# Designing a minibinder against a Streptomyces UspA domain

The target is a UspA domain-containing protein from Streptomyces, or possibly one domain of it. The site centres on two helices and the loop between them, with further loops at its edges.

Target sequence: MNEPLVVVWVGPSAPGRAVADWAAHEARLAGRPLRLVPAAGPEPVRDAALIVLDAGEAGRAPAAADRALVDATACPVVFVPAGLHVEALVRRSRDVTLGLDARRPADEAVGFAFAAARTRRLRLRAVHAWALPPRAAASLFGVPEDSRAAWEDQEVQMLSDTLRPWRARYPDVRVLEDVRLLPPARSLVAACHDSELVVLGRHPGQGSGAPARLLARQARRPVAVVPSPLAGRPGPRSAPSGRHGRESG

Starting binder, 66 residues: MSDELYNTIKALEFSVSIYVILWERQNGPGGNSPDVVKFTKEDQLELAEEMEGDAKRIIKLIKEMK

Here is the predicted structure of the unmutated complex.
């Protein structure tokens, strides 16, 4: 019987203690075996549910193999910052944090984040970053508060509508819908200091995961990058799609 | 705008934002503190290479629209 694995990608050096501890913790939560896979070895494990990578130390570029793996994999990748004390992280954290664009949600990342929050018995903080409409953003004198509030209300409703089918599928996960008038990266940095895990989507062709890796180092939090399917392929089916309708209003 | 073009533009925006955040922390008040995560030449190059890839993808996608 083959079970999906939590896989630690091992470069030429052994993984740091933080990576190994985090991966072991995750394997226990998931009830899945843990395997160390050498970067230079044969074809990687086909049944990996999750690949765990070291976010690295300052001044060291990731190995070319790690970058190629992140670019090519259909499997979620978690970057774990060096020096992370996993037991302390788990004790102190209150959220799994999801960064998403509510207009174009990456279903795979949303499902991953809900499942991660449920397994951990933590609240899901769903962070939706938004910006003023272009004409209003160009205003030299700012915008009236009533207009700003009306636009914010629209963003709040959109996030609520986007998450409604997911909340129905995961009724035991408490959700904080966190709408922010900030760029996405700044929103995540501001939101993630109570997070056990930060979750982002990744679309095909978006490279080696460098922004997520550096975010993990900066925030001192693990960052999961969850790939979307390649163009022209159906996405994974982790929750109901479609027919939640347009019940706004 | 196609979903792929939109997503690539947002990926570029995210990489630029990470660059600016890391640069500001290192070069702003308190940037010499040992608690500040260094934003090394290698880190900067890695993000710049991501941005270059995104920009090339955007150009390709725009050309395909016409």
């Amino acid at each position: 019987m083959n079970e999906p694995l939590v896989v630690v990608w091992v470069g030429p050096s052994a993984p740091g203690r933080a990576v190994a501890d985090w991966a072991a913790h995750e394997a226990r939560l998931a009830g899945r075996p843990l395997r160390l896979v050498p970067a230079a070895g044969p074809e990687p494990v086909r049944d990996a549910a999750l690949i765990v990578l070291d976010a690295g130390e300052a001044g060291r570029a990731p190995a070319a193999a790690d970058r190629a793996l992140v670019d090519a994999t259909a499997c979620p990748v978690v970057f774990v910052p060096a020096g992370l004390h996993v037991e302390a992280l788990v004790r102190r954290s209150r959220d799994v944090t999801l960064g998403l664009d509510a207009r174009r949600p990456a279903d795979e990342a949303v499902g991953f984040a809900f499942a991660a929050a449920r397994t951990r018995r933590l609240r899901l903080r769903a962070v939706h970053a938004w910006a003023l409409p272009p004409r209003a953003a160009a205003s030299l004198f700012g915008v009236p508060e009533d207009s700003r509030a009306a636009w914010e209300d629209q963003e709040v409703q959109m996030l609520s509508d986007t998450l409604r089918p997911w909340r129905a599928r995961y009724p035991d996960v408490r959700v904080l819908e966190d709408v922010r008038l900030l760029p996405p990266a700044r929103s995540l940095v501001a939101a993630c200091h109570d997070s056990e895990l930060v979750v982002l989507g990744r679309h095909p062709g978006q490279g080696s995961g460098a922004p997520a890796r550096l975010l993990a180092r900066q925030a001192r939090r693990p960052v999961a990058v969850v790939p979307s399917p390649l163009a022209g392929r159906p996405g994974p089916r982790s929750a109901p799609s479609g027919r939640h309708g347009r019940e706004s209003g | 705008m196609s979903d792929e073009l939109y997503n690539t533009i947002k990926a570029l925006e995210f990489s630029v934002s990470i660059y600016v955040i890391l640069w500001e922390r290192q070069n702003g008040p308190g940037g010499n503190s040992p608690d500040v995560v260094k934003f090394t030449k290698e880190d900067q190059l890695e993000l710049a290479e991501e941005m270059e890839g995104d920009a090339k993808r955007i150009i390709k996608l725009i050309k395909e629209m016409k």

No experimental measurements are used here: all structures and effects on binding are computational predictions. Each variant is compared with the baseline, the best design so far. The binder positions discussed run up to 50; all higher numbers belong to the target.

## The central surface and the second binder helix

The first variant combines I18F, I21Y and E50H, with no predicted change in affinity. On the binder's first helix, F18 adds the target's L214 to the nonpolar contacts of I18, while Y21 trades A185 for V189. On the second helix, H50 still hydrogen-bonds to the target loop around S208. These positions seem to have room for rings, but the baseline stays.

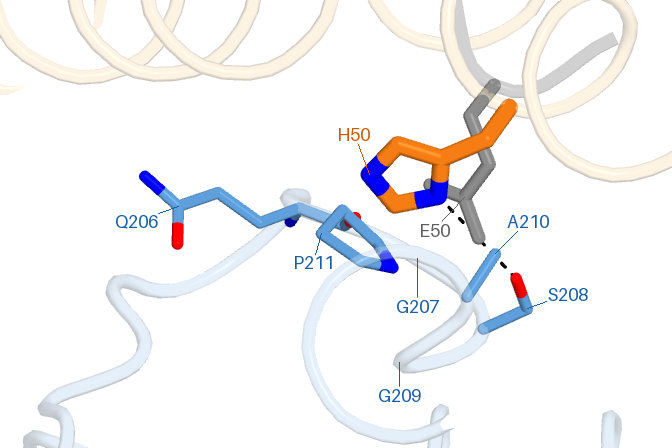
Binder edit E50H beside Q206, S208 and P211, with the old side chain gray, the new one orange and target residues blue. Here and below, any dashes link polar atoms that lie close in one sampled model; the description keeps to bonds found in a majority of the models.

Y6S with F14I gives a large predicted loss. F14 lies against the target's P184, A185, L188, L200 and P211, whereas I14 reaches only P211. S6 loses the tyrosine's hydrogen bond to D101 and only grazes R104. Either shorter side chain could be responsible.

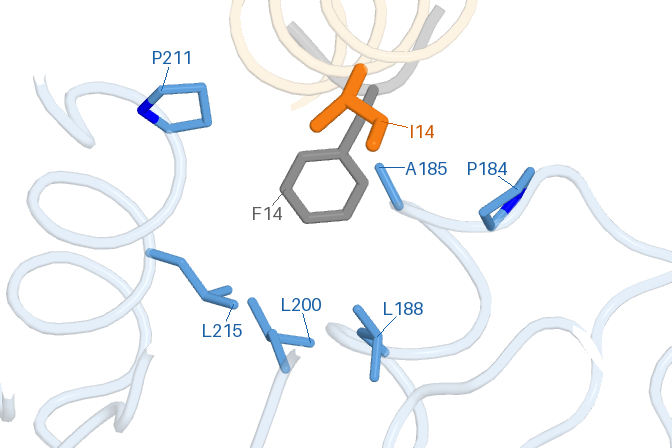
F14I with the target's P184, A185, L188, L200 and P211.

Pairing E13L with E46L leaves the calculation indifferent. L13 rests more fully against the target's P184, while L46 keeps P62 and A210 but cannot form the salt bridge to R213. That bridge may be dispensable, or the two edits may offset each other.

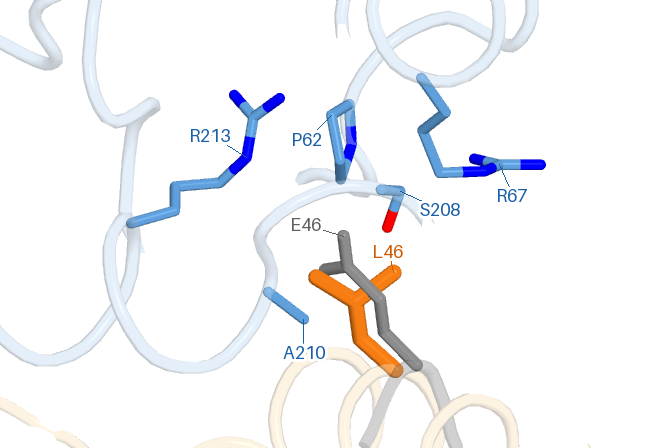
E46L near the target's P62, A210 and R213.

M1R, T40H and L47K together are strongly disfavored, and the binder can no longer be placed reliably. In the baseline, M1 makes no lasting contact, T40 sits against the target's A58 and G59, and L47 covers A210, P211 and L214. Burying a lysine's charge there would plausibly be costly, but the new contacts are unknown.

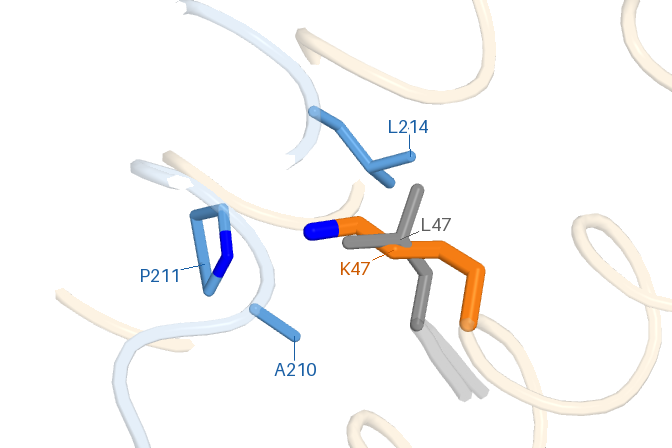
L47K with the target's A210, P211 and L214.

With D3R, F14R and E50L, the modelled interface deteriorates sharply. R3 replaces a salt bridge to the target's R104 with two positive charges side by side. R14 hydrogen-bonds to the G201 backbone but leaves P184, A185 and L188, and L50 cannot hydrogen-bond to S208. Each is a credible cause.

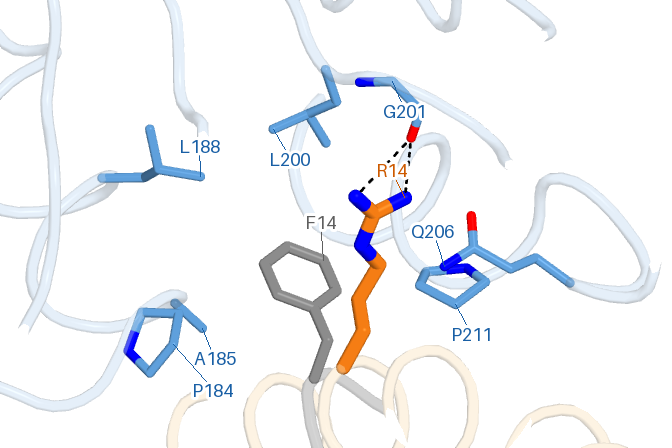
F14R among the target's P184, L188, L200, G201 and P211.

## The two ends of the first binder helix

N7H, L22M and R25E bring a predicted gain, and all three enter the baseline. H7 lies against the target's R104 as well as H203, though the backbone hydrogen bond to Q206 goes. M22 keeps L214, and both it and E25 draw back from Q218, which binder I21 now touches. The histidine's broader contact may help, as may a more negative charge near an arginine-rich site, but neither is tested alone.

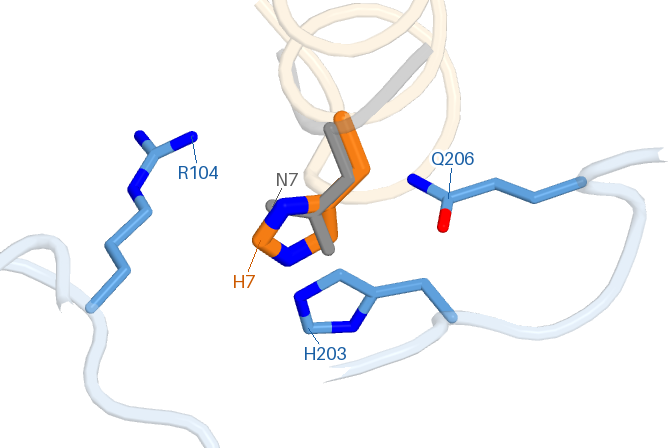
N7H beside the target's R104, H203 and Q206.

The next variant, F14L with E46S, is predicted to be neutral, and the baseline stands. L14 retains only the target's P184 and A185, and S46 replaces the R213 salt bridge with a hydrogen bond. Binder E13 and S17 meanwhile engage P184 and A185, perhaps compensating. Position 14 apparently need not be aromatic; unlike isoleucine or arginine, leucine holds on to those two residues.

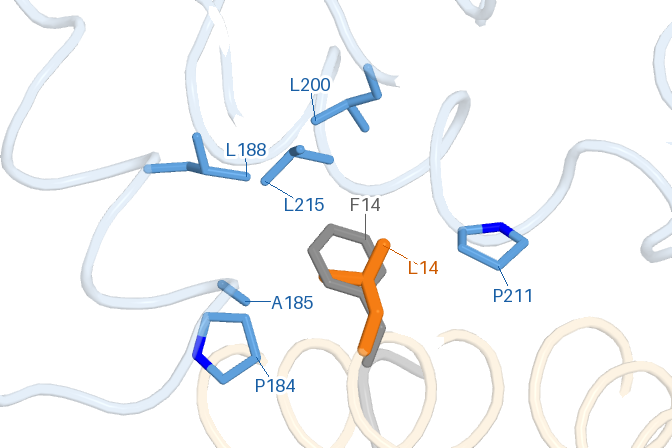
F14L with the target's P184, A185, L188 and P211.

Combining Y6Q, S15I and K38M is expected to reduce affinity. Q6 hydrogen-bonds to the target's R104 instead of D101. I15 makes fuller contact with P211, but binder E50 loses its own contact there, and M38 only brushes A58. Extra nonpolar contact at position 15 seems not to make up for what is given away.

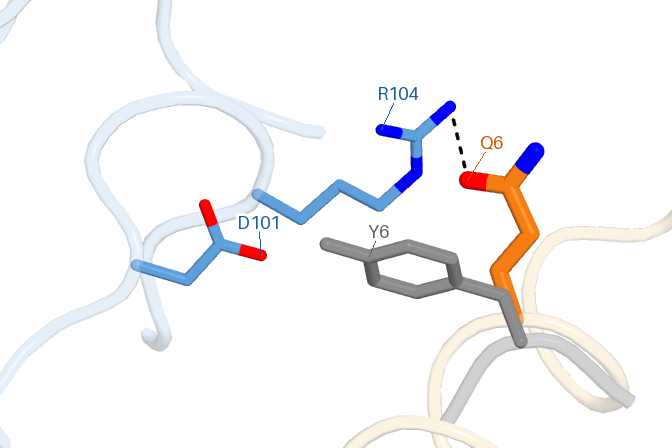
Y6Q next to the target's D101 and R104.

The calculation disfavors Y6H, D43S and E50Q as a set. H6 keeps a ring against the target's R104 but lacks the bond to D101, and S43 exchanges the R217 salt bridge for a hydrogen bond. Q50 bonds more extensively to the backbone between Q206 and A210, a reminder that additional hydrogen bonds do not guarantee a better design.

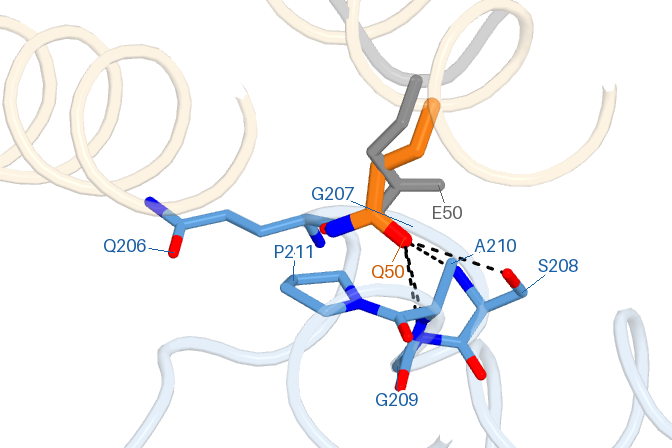
E50Q along the target's Q206 to P211.

## The face toward the target helices

For I18L with I21L, the modelled interface improves, and both edits are carried forward. L18 adds the target's L214 to A185, P211 and L215. L21 leaves A185 and Q218 for V189 while keeping R186, and binder S17 hydrogen-bonds to the A185 backbone. F18 and Y21 reach the same residues without a gain, so contacts alone do not explain this. Leucine branches farther from the backbone than isoleucine and generally suits helices better, which may contribute.

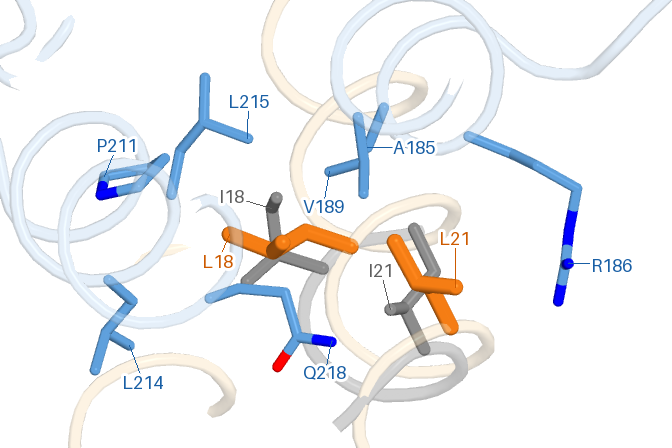
I18L and I21L with the target's A185, R186, V189, L214 and L215.

A large predicted loss follows from E13D, L21K and T40I. All three keep their target partners: P184 for D13, R186 and V189 for K21, and A58 and G59 for I40. The contacts therefore offer no explanation, although a lysine beside R186 could suffer repulsion.

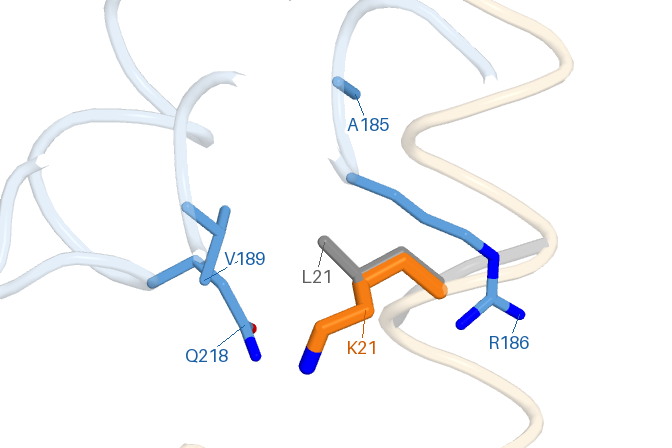
L21K beside the target's R186 and V189.

The variant carrying E13K, L21I and M22Y is expected to bind more weakly. K13 stays at the target's P184, and I21 returns to its earlier contacts, giving up V189. Y22 hydrogen-bonds to the backbone of L214 and Q218, and binder K10 gains a salt bridge to D101. The loss despite these additions fits a preference for leucine at 21, though the other edits could equally be responsible.

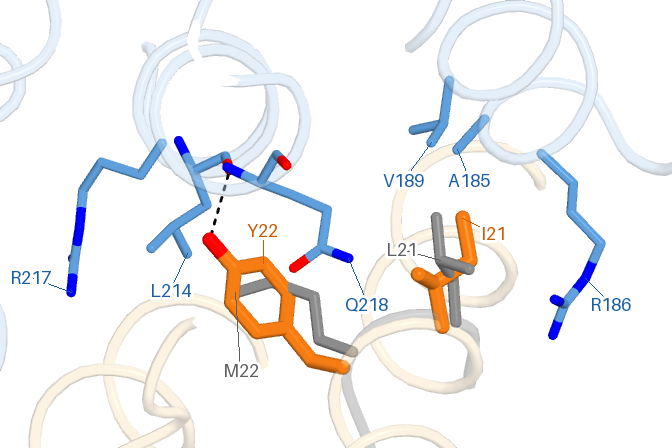
L21I and M22Y near the target's R186, V189, L214 and Q218.

## Polar positions around the rim

Y6K together with E13M produces a predicted loss. K6 gives up the hydrogen bond to the target's D101 and brings a positive charge close to R104, whose salt bridge with binder D3 also disappears. M13 drifts off P184. Disruption around R104 is a reasonable inference, since another nonpolar residue, leucine, appears tolerated at 13.

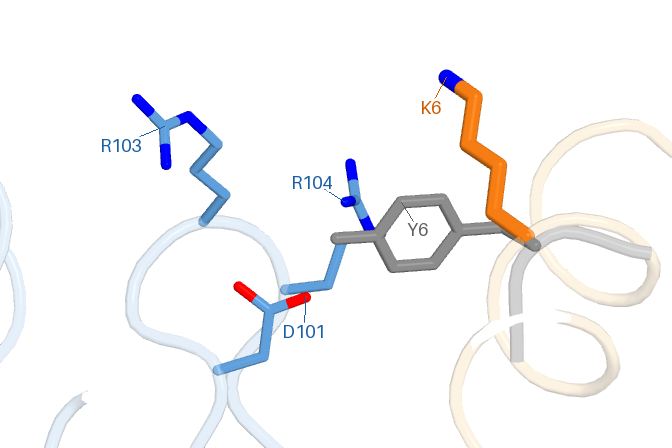
Y6K with the target's D101, R103 and R104.

E24A and E50D leave predicted affinity about level and are not kept. A24 loses the salt bridge to the target's R186, while the shorter D50 still bonds to S208 and touches P211. Binder D43 picks up a bridge to R213, which might mask a cost at position 24.

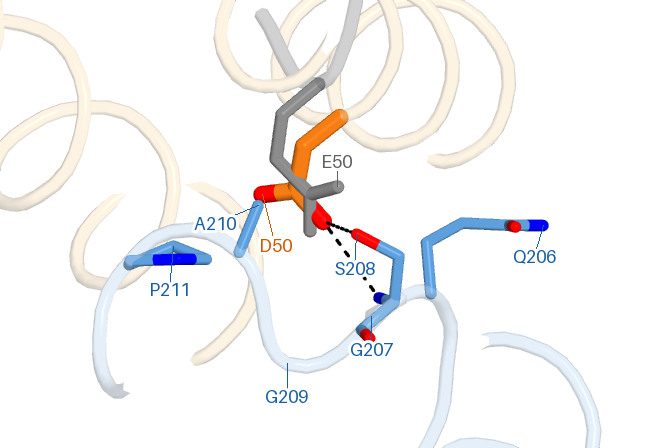
E50D near the target's S208 and P211.

With E13D and E25A, the modelled interface neither improves nor deteriorates. D13 still meets the target's P184, and A25, like E25, scarcely reaches Q218. This suggests that position 25 needs no acid, and that the earlier large loss involving E13D owes more to L21K or T40I.

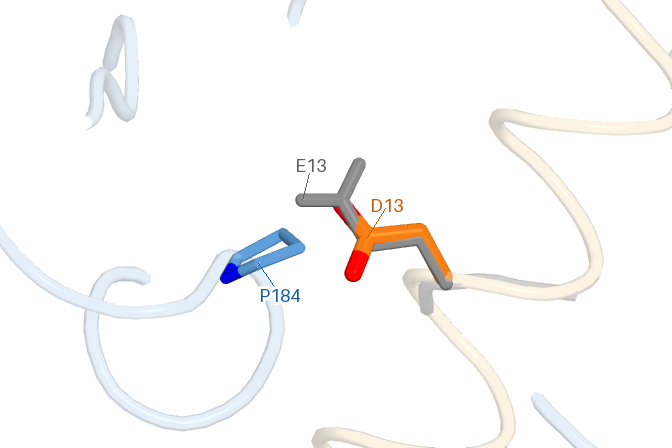
E13D beside the target's P184.

## What this target wants from a binder

The best design carries N7H, I18L, I21L, L22M and R25E. The calculation strongly favors it over the start and models its interface with confidence.

Final sequence: MSDELYHTIKALEFSVSLYVLMWEEQNGPGGNSPDVVKFTKEDQLELAEEMEGDAKRIIKLIKEMK

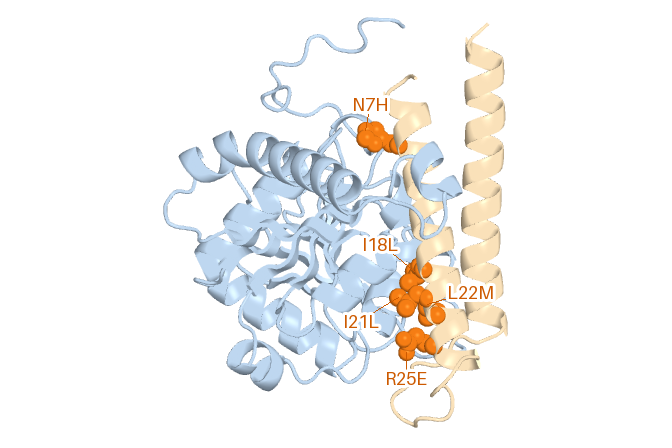
The whole final complex, with the target pale blue, the binder pale orange and side chains that differ from the start as orange spheres.

The predictions favor a nonpolar centre: phenylalanine or leucine at binder position 14 against the target's P184 and A185, and leucines at 18, 21 and 47 covering V189, P211, L214 and L215. At the edge, they favor Y6 bonding to the target's D101, with H7 alongside R104. Every variant replacing Y6 loses that bond and fares worse, although each includes other edits.

Around this centre, the favored design sets D3, E24, D43 and E46 against target arginines. The bridges from 24 and 46 look expendable, while those from 3 and 43 are broken only in disfavored variants. Position 50 appears to accept glutamate, aspartate or histidine bonding to the target's S208.

The predictions argue against positive charges at binder positions 3, 6, 14, 21 and 47, against isoleucine at 14, and tentatively against bulkier residues at 40. Because the edits come in groups, these are patterns across variants, and no single residue's effect is established.